Biochemist: The target is an ADF-H domain-containing protein from Neoheterodontei, possibly just one domain of it: MNIWKHGMLEDLMLNQPCIMSSGVLVKDECTQVFEEIKIGHKYSYIIYKIAKDNKLIEVDCVGKLGESYDNFVEKLIQAGNNKEGRYAVVDCLYDKTKASKLVFIMWLPDDQLGIKQKMLYTSSKRALREKLNGIAKELQCNDTDDLAWSSIVEKCSSKYD

The starting design is a 64-residue minibinder: QPSPEEARFFIAYLLYVVEQAREKGMGKKKMRRRLREALKEGEKYRGNRKARRAMKALEKLIQQ

Here is the predicted structure of the unmutated complex.
Amino acid sequence: MNIWKHGMLEDLMLNQPCIMSSGVLVKDECTQVFEEIKIGHKYSYIIYKIAKDNKLIEVDCVGKLGESYDNFVEKLIQAGNNKEGRYAVVDCLYDKTKASKLVFIMWLPDDQLGIKQKMLYTSSKRALREKLNGIAKELQCNDTDDLAWSSIVEKCSSKYD
Amino acid sequence: QPSPEEARFFIAYLLYVVEQAREKGMGKKKMRRRLREALKEGEKYRGNRKARRAMKALEKLIQQ
Repeated sequence: MNIWKHGMLEDLMLNQPCIMSSGVLVKDECTQVFEEIKIGHKYSYIIYKIAKDNKLIEVDCVGKLGESYDNFVEKLIQAGNNKEGRYAVVDCLYDKTKASKLVFIMWLPDDQLGIKQKMLYTSSKRALREKLNGIAKELQCNDTDDLAWSSIVEKCSSKYD
Repeated sequence: QPSPEEARFFIAYLLYVVEQAREKGMGKKKMRRRLREALKEGEKYRGNRKARRAMKALEKLIQQ
């Protein structure tokens, strides 16, 4: 929409040169585990979180090869039940004849999160994403319908959204 | 009292909401509703000068 590009962006951008960084740091393990899934194919997924002090992104857990996708979704549901967002990387092997695609998910369950969690995860995403080279698709998921495997596969398989 | 750091995070969140509305192809009415919700969520950040300026800019855009 063209009406929201002018004036507003100038006001928000001109005096906020540090908007691009929340100051949240990325723990070295986050990058190490990502290389293990990307190159080593060691995991089916990674879940990242922002630590309770709100200053560090760390690995929350990883999924073993062959672990069900439902287990992944349940872990994100549990985080939302605790009023917390998450980031995740999922190895999308939807077509056995093609190479896998890594999908980055920002999990922000709208009905459960307060604005502080939404602000924290949205402003910190870039710090993590800059260290994760090779993500094929990036998705924001806001409810369990967004997490449905069919939904993820549809987005992974589309080149012409 | 929101810290300058929290106010900076809120401004970044407003930019993200605007960008997501554009990327998802929201119509003007749906986008305005989404922006009003974000402004309401962050009402306490009006105490910060830069956040207040960003919020007022969004409010002008919504009124168009």

Which part of the target are we looking at?

Structural biologist: The site includes target residues C18, I19, M20 and S22, and a helical face bearing I115, K118, M119, L120, T122, S123 and K125. The target's D110, Q140, N142, D143 and D146 add polar and acidic groups. All structures and outcomes here are computed predictions, with no binding measured. The starting design, our first incumbent, has no reliable pose, so its contacts are unknown.

Biochemist: Round 1 combines K24I in the binder's first helix with L58P in its third. Does that damage the predicted interface?

Structural biologist: Yes, predicted binding suffers, and the pose remains uncertain. Proline tends to break helices, but its effect can't be separated from that of K24I.

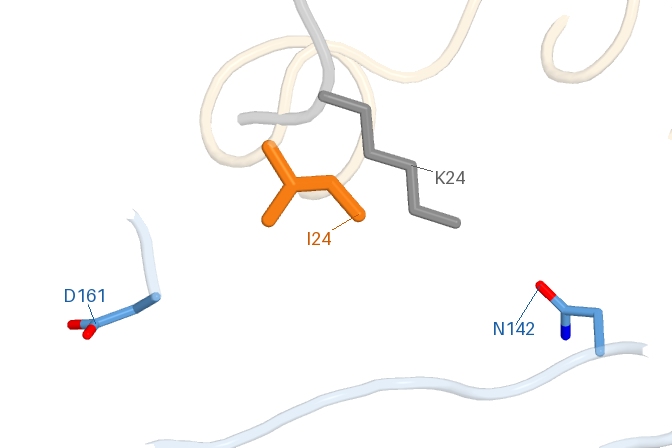
Binder mutation K24I, with the old side chain gray, the new one orange, and target residues N142 and D161 blue. Each close-up shows one of several predicted models, with close polar atoms joined by dashes; the discussion ignores those that don't recur across predictions.

Biochemist: Does R8A, in helix 1, improve recognition in round 2?

Structural biologist: No, predicted recognition worsens. Alanine removes a long, positive side chain, but there are no dependable contacts to explain the loss.

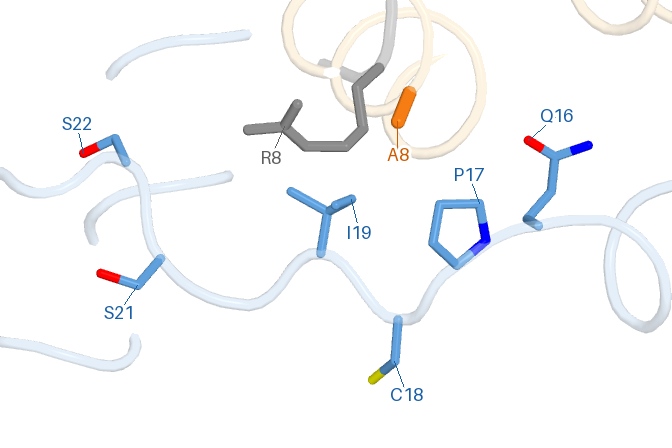
R8A, with target residues including C18, I19 and S22.

Biochemist: Round 3 is R22Q, also in helix 1. Does it raise, lower or preserve modelled binding?

Structural biologist: It lowers it in the prediction. A neutral amide replaces a charge, and the binder's placement stays unresolved.

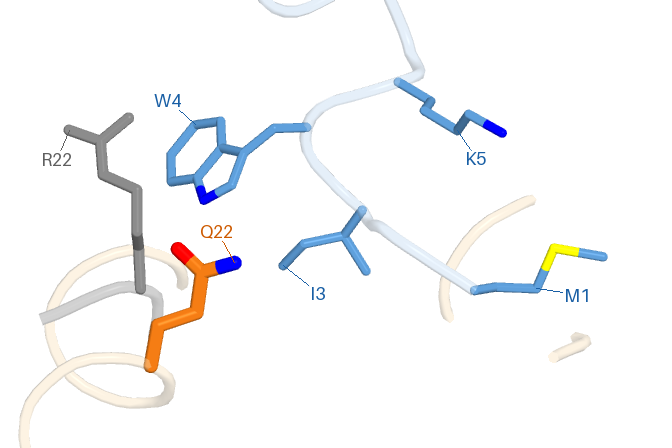
R22Q, with target residues M1, I3, W4 and K5.

Biochemist: What's the verdict on round 4, L61Y in helix 3?

Structural biologist: Unfavorable: weaker predicted binding. Tyrosine is bulkier and more polar than leucine, but without a trustworthy pose I can't say which property matters.

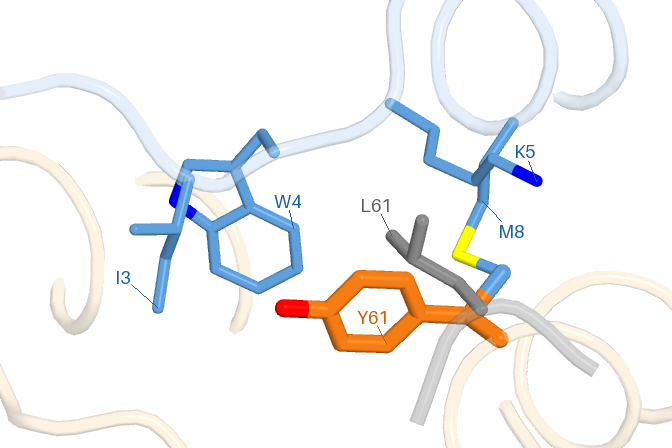
L61Y, with target residues I3, W4, K5 and M8.

Biochemist: Round 5 pairs Y16F in helix 1 with E41M in helix 2. Does the interface suffer?

Structural biologist: Yes, binding is expected to suffer. Making both positions more hydrophobic doesn't settle the binder onto the target.

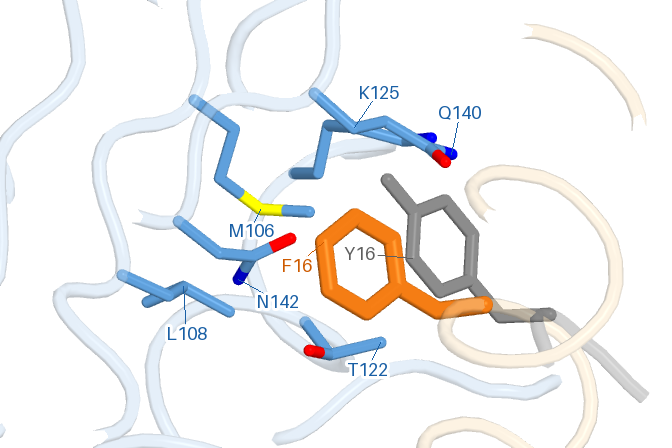
Y16F, with target residues including T122, Q140 and N142.

Biochemist: Does Y13A in helix 1 give better recognition in round 6?

Structural biologist: No, modelled recognition worsens. Losing the ring may remove useful packing surface, though the pose is too uncertain to show that.

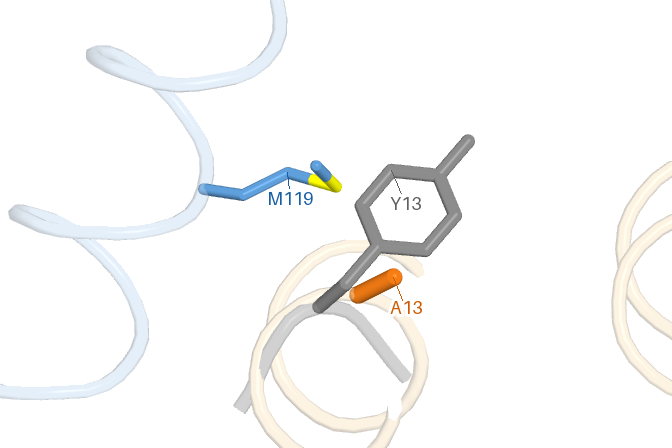
Y13A, with target residue M119 and the old binder laid onto the new pose.

Biochemist: Round 7 combines E41H and L61Y. Which way does predicted binding move?

Structural biologist: Down, still without a dependable pose. L61Y is also unfavorable alone, so this says little about histidine at binder position 41.

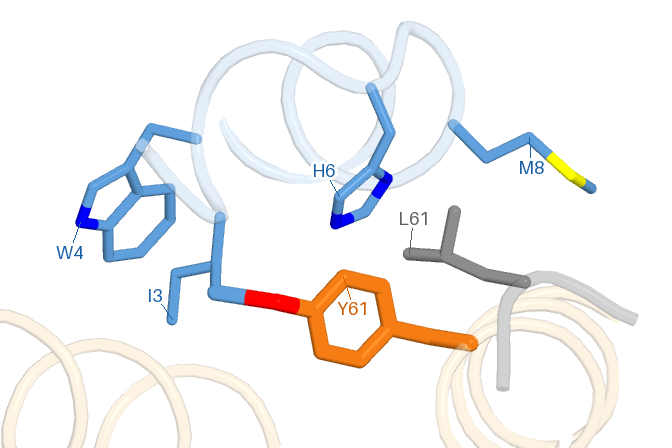
L61Y, with target residues I3, W4, H6 and M8.

Biochemist: And the verdict on Y16F by itself, in round 8?

Structural biologist: Unfavorable: computed binding weakens. Removing just the hydroxyl is enough to set this design back, though no reliable contact explains why.

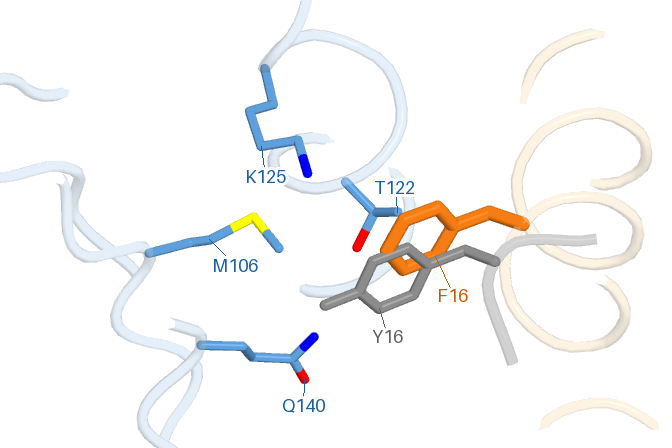
Y16F, with target residues M106, T122, K125 and Q140.

Biochemist: Does L15Y in helix 1 harm the interface in round 9?

Structural biologist: No, predicted binding holds. The larger ring seems tolerated, but the placement stays uncertain and the starting design remains the incumbent.

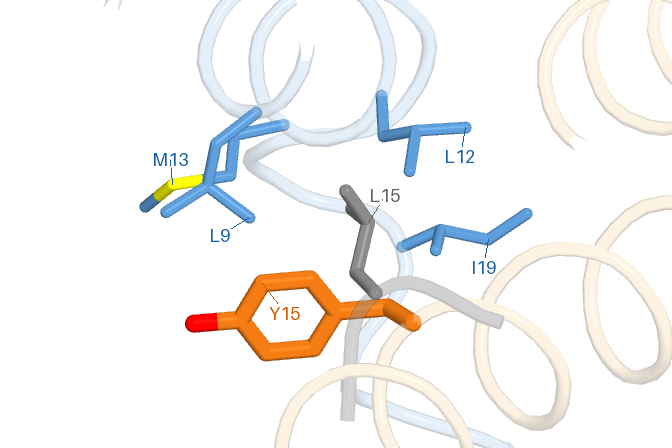
L15Y, with target residues L9, L12, M13 and I19.

Biochemist: Round 10 brings L15K, E41L and the loop mutation Y45R. Does recognition improve?

Structural biologist: No, it is predicted to worsen. All three shift the binder's charge toward positive, but with no settled pose and no mutation isolated, the cause is unclear.

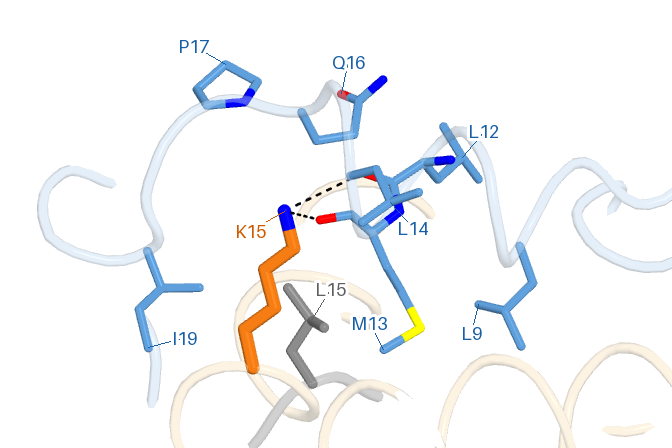
L15K, with target residues including L12, M13 and I19.

Biochemist: Round 11 is F9M, in helix 1. Does it raise, lower or preserve predicted binding?

Structural biologist: F9 has no contacts I can trust. The mutation raises predicted binding greatly, and this design becomes the incumbent. The binder now has a defined pose, with its M9 nestled against target S22, M119, L120 and S123. Methionine is hydrophobic but flexible, so it probably fits among these residues in a way the rigid phenyl ring cannot.

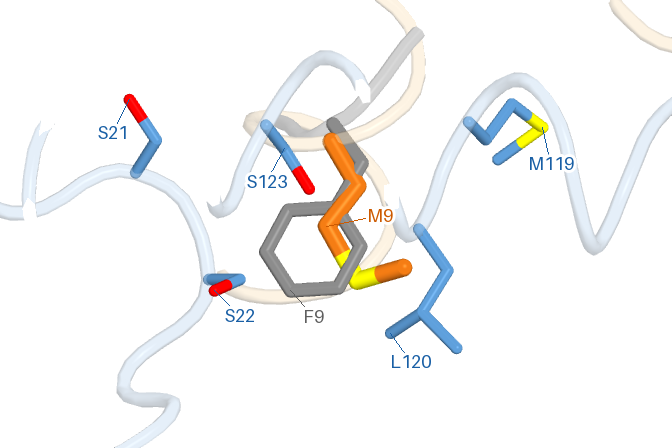
F9M, with target residues S21, S22, M119, L120 and S123.

Biochemist: What's the verdict on round 12, which combines R8H, Y16R and, at the binder's tail, Q64M?

Structural biologist: Beforehand, binder R8 rests on target I19, and binder Q64 grazes target I3. Binder Y16 lies against target M106, L108, T122 and Q140 and hydrogen-bonds to N142. The verdict is favorable: stronger predicted binding, and all three mutations carry forward.

H8 keeps the contact with target I19, while M64 has no lasting partner. R16 lies against target T122 and Q140 and hydrogen-bonds to the latter. Elsewhere, binder Y13 gains target T122, binder L15 gains target M13, and binder K30 forms a salt bridge with target D143. Binder K24 loses its bonds to target Q140, N142 and D146. Arginine's long, hydrogen-donating side chain may suit this polar patch, but no single mutation can take the credit.

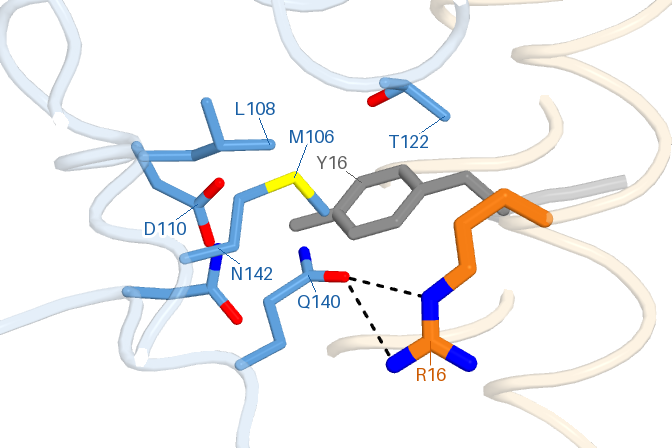
Y16R, with target residues including T122, Q140 and N142.

Biochemist: Round 13 is A57L in helix 3, where the alanine touches target M8. Does it damage the interface?

Structural biologist: No, it is predicted to benefit binding, and L57 joins the incumbent. It still touches target M8, and the larger hydrophobic side chain plausibly covers that methionine better. The benefit could also be indirect: binder H8 gains target M20, binder E41 gains target M119, and binder R33 forms a salt bridge with target D111. Binder L15 loses target M13.

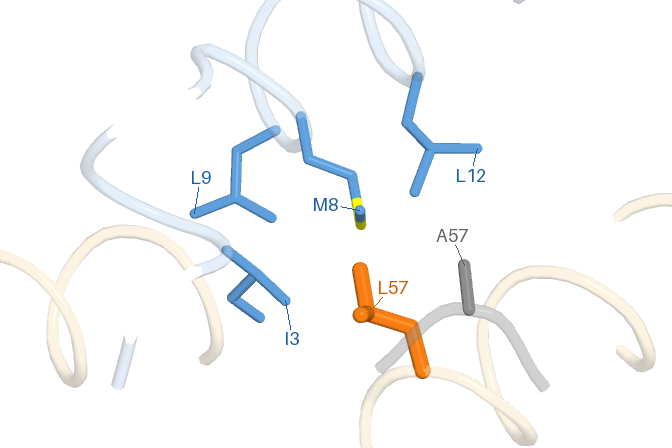
A57L, with target residues I3, M8, L9 and L12.

Biochemist: Round 14 pairs F10M in helix 1 with the reversion M64Q. Is the target recognized better?

Structural biologist: Going in, binder F10 sits against target M119, and binder M64 only brushes target N2. Yes, predicted recognition improves, and both mutations are kept. M10 reaches target I115 as well as M119, while Q64 makes no persistent contact. Binder E37 loses target I115, and binder E41 loses target M119. A flexible chain may again fit this hydrophobic surface better than a ring, although F10M isn't tested alone.

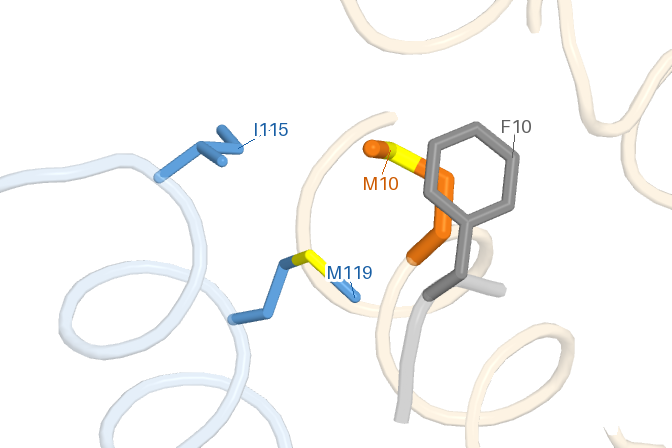
F10M, with target residues I115 and M119.

Biochemist: Round 15 puts E5Q, H8R and M10F into helix 1. Does modelled binding rise, fall or hold?

Structural biologist: In the incumbent, E5 has no stable partner, H8 touches target I19, and M10 touches target I115 and M119. Modelled binding falls, so the incumbent stays.

The pose shifts. Q5 meets target S22 and hydrogen-bonds to its backbone, R8 only skims target I19, M20 and S21, and F10 touches target M119 alone. Binder R34 gains a hydrogen bond to target N142, and binder E37 and E41 regain target I115 and M119, respectively. The returning phenylalanine is a plausible culprit, given round 14, but the three effects are entangled.

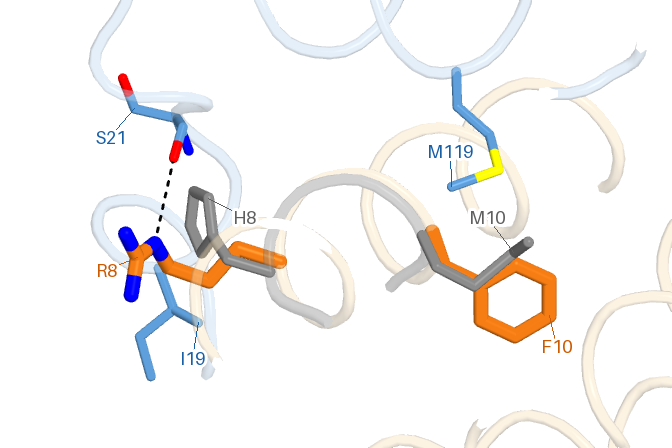
H8R and M10F, with target residues I19, S21 and M119 and the old binder laid onto the new pose.

Biochemist: Round 16 combines E5Q with E41A. Binder E5 has no regular contact, and E41 leans on target I115. What's the verdict?

Structural biologist: Indifferent: no real change in predicted binding, and neither is kept. Q5 again touches target S22 and bonds to its backbone. A41 still meets target I115, which binder E37 gains and binder M10 loses. The charge at position 41 seems dispensable, and the added hydrogen bond brings no net gain in this combination.

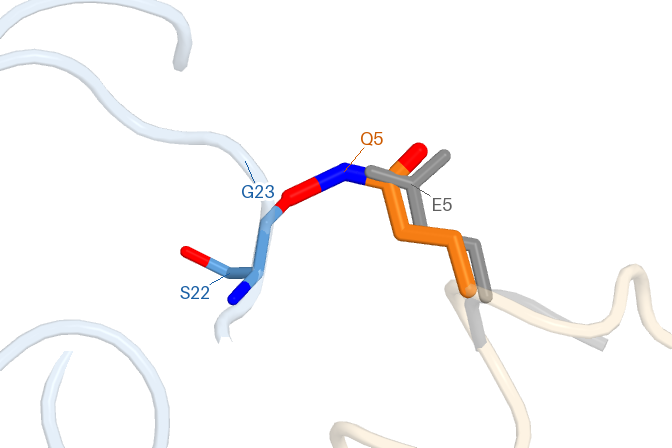
E5Q, with target residues S22 and G23 and the old binder laid onto the new pose.

Biochemist: Round 17 has H8R, L35A in helix 2 and A51I in helix 3. Do they hurt the interface?

Structural biologist: Binder H8 rests on target I19, while L35 and A51 don't consistently reach the target. No, binding is expected to hold, and the incumbent stands. R8 keeps target I19 and hydrogen-bonds to the backbone of target S21, while A35 and I51 remain without partners. Binder M10 again loses target I115, so that contact alone probably doesn't explain round 14.

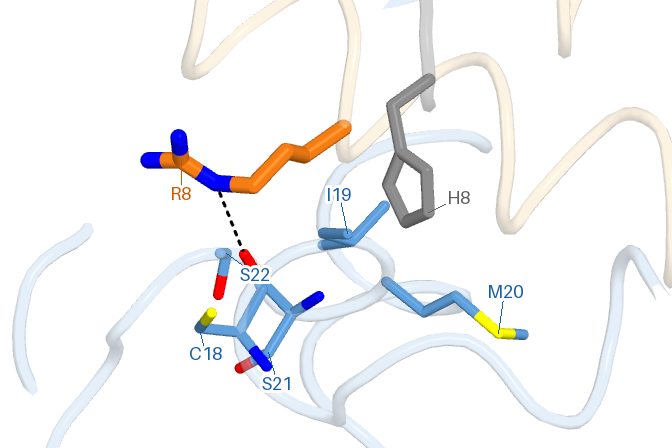
H8R, with target residues C18, I19, M20, S21 and S22.

Biochemist: Round 18 is E41I, replacing the glutamate that leans on target I115. Does it confer better recognition?

Structural biologist: No, computed recognition worsens, and the mutation is dropped. I41 touches target I115 too, so the contacts don't explain the result. Evidently, a hydrophobic neighbor doesn't guarantee that a more hydrophobic side chain will help.

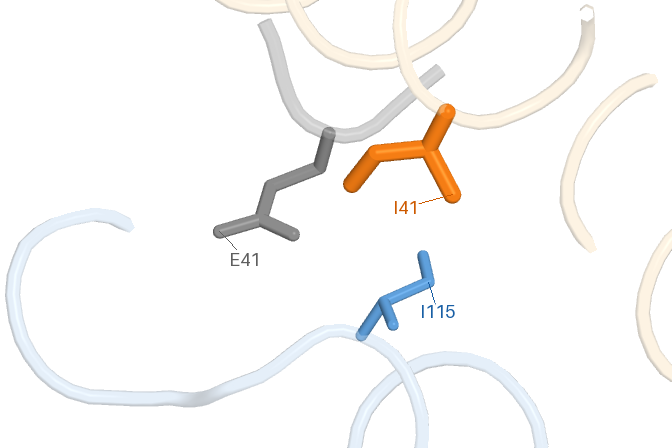
E41I, with target residue I115.

Biochemist: Round 19 is Y13F. The tyrosine lies across target I115, K118, M119 and T122. Is predicted binding raised, lowered or preserved?

Structural biologist: Preserved, in the prediction, and the incumbent keeps Y13. The pose shifts, and F13 retains target I115, K118 and M119 but loses T122. Together with the setback from Y13A in the starting design, this suggests that the ring matters more than its hydroxyl.

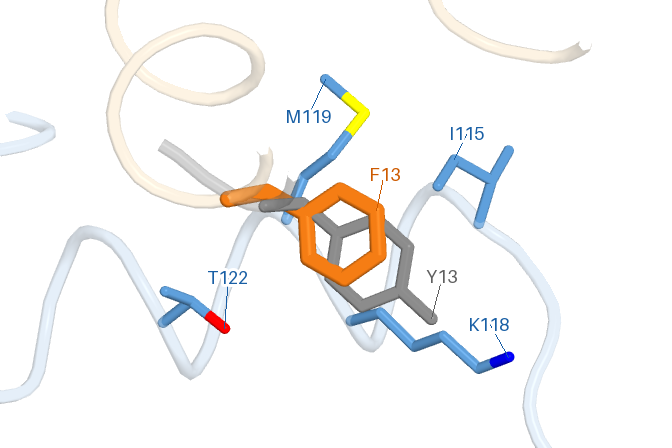
Y13F, with target residues I115, K118, M119 and T122.

Biochemist: Which design comes out best overall?

Structural biologist: The incumbent from round 14, carrying R8H, F9M, F10M, Y16R and A57L. It has a confidently modelled interface and is predicted to bind far better than the start. Its sequence is: QPSPEEAHMMIAYLLRVVEQAREKGMGKKKMRRRLREALKEGEKYRGNRKARRAMKLLEKLIQQ

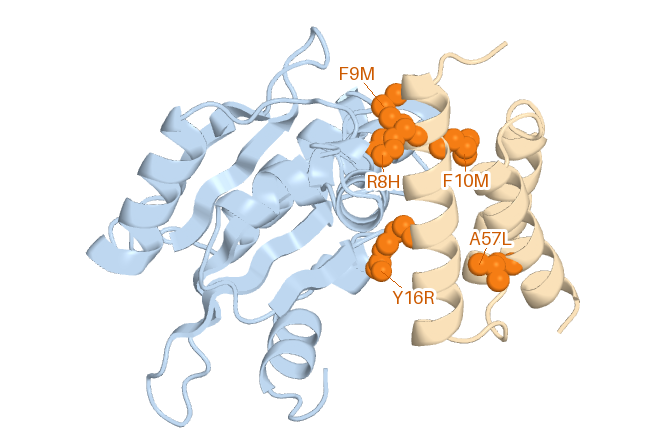
The whole final complex, with the target pale blue, the binder pale orange, and side chains that differ from the start as orange spheres.

Biochemist: So what does this target want from a binder?

Structural biologist: The predictions favor a first helix that lays flexible hydrophobic side chains and an aromatic ring around target M119. The clearest preference is methionine over phenylalanine at binder position 9. Methionine also looks suitable at 10, on less direct evidence, and either tyrosine or phenylalanine serves at 13. Binder A12 sits against target S123, and histidine or arginine at 8 can cover target I19. In helix 3, leucine is favored over alanine at 57.

Polar partners complete the modelled interface. Binder R16 hydrogen-bonds to target Q140, despite lying near the target's positive K125, and binder Q20 bonds to target Q140 and N142. From helix 2, K30, R34 and E37 form salt bridges with target D143, D110 and K118, respectively, though no mutation tests these three or Q20.

The predictions argue against isoleucine at 41 and a return to phenylalanine at 9 or, more tentatively, 10. They also caution against removing the ring at 13, or assuming that an extra hydrogen bond to the target's S21 or S22 makes a better design.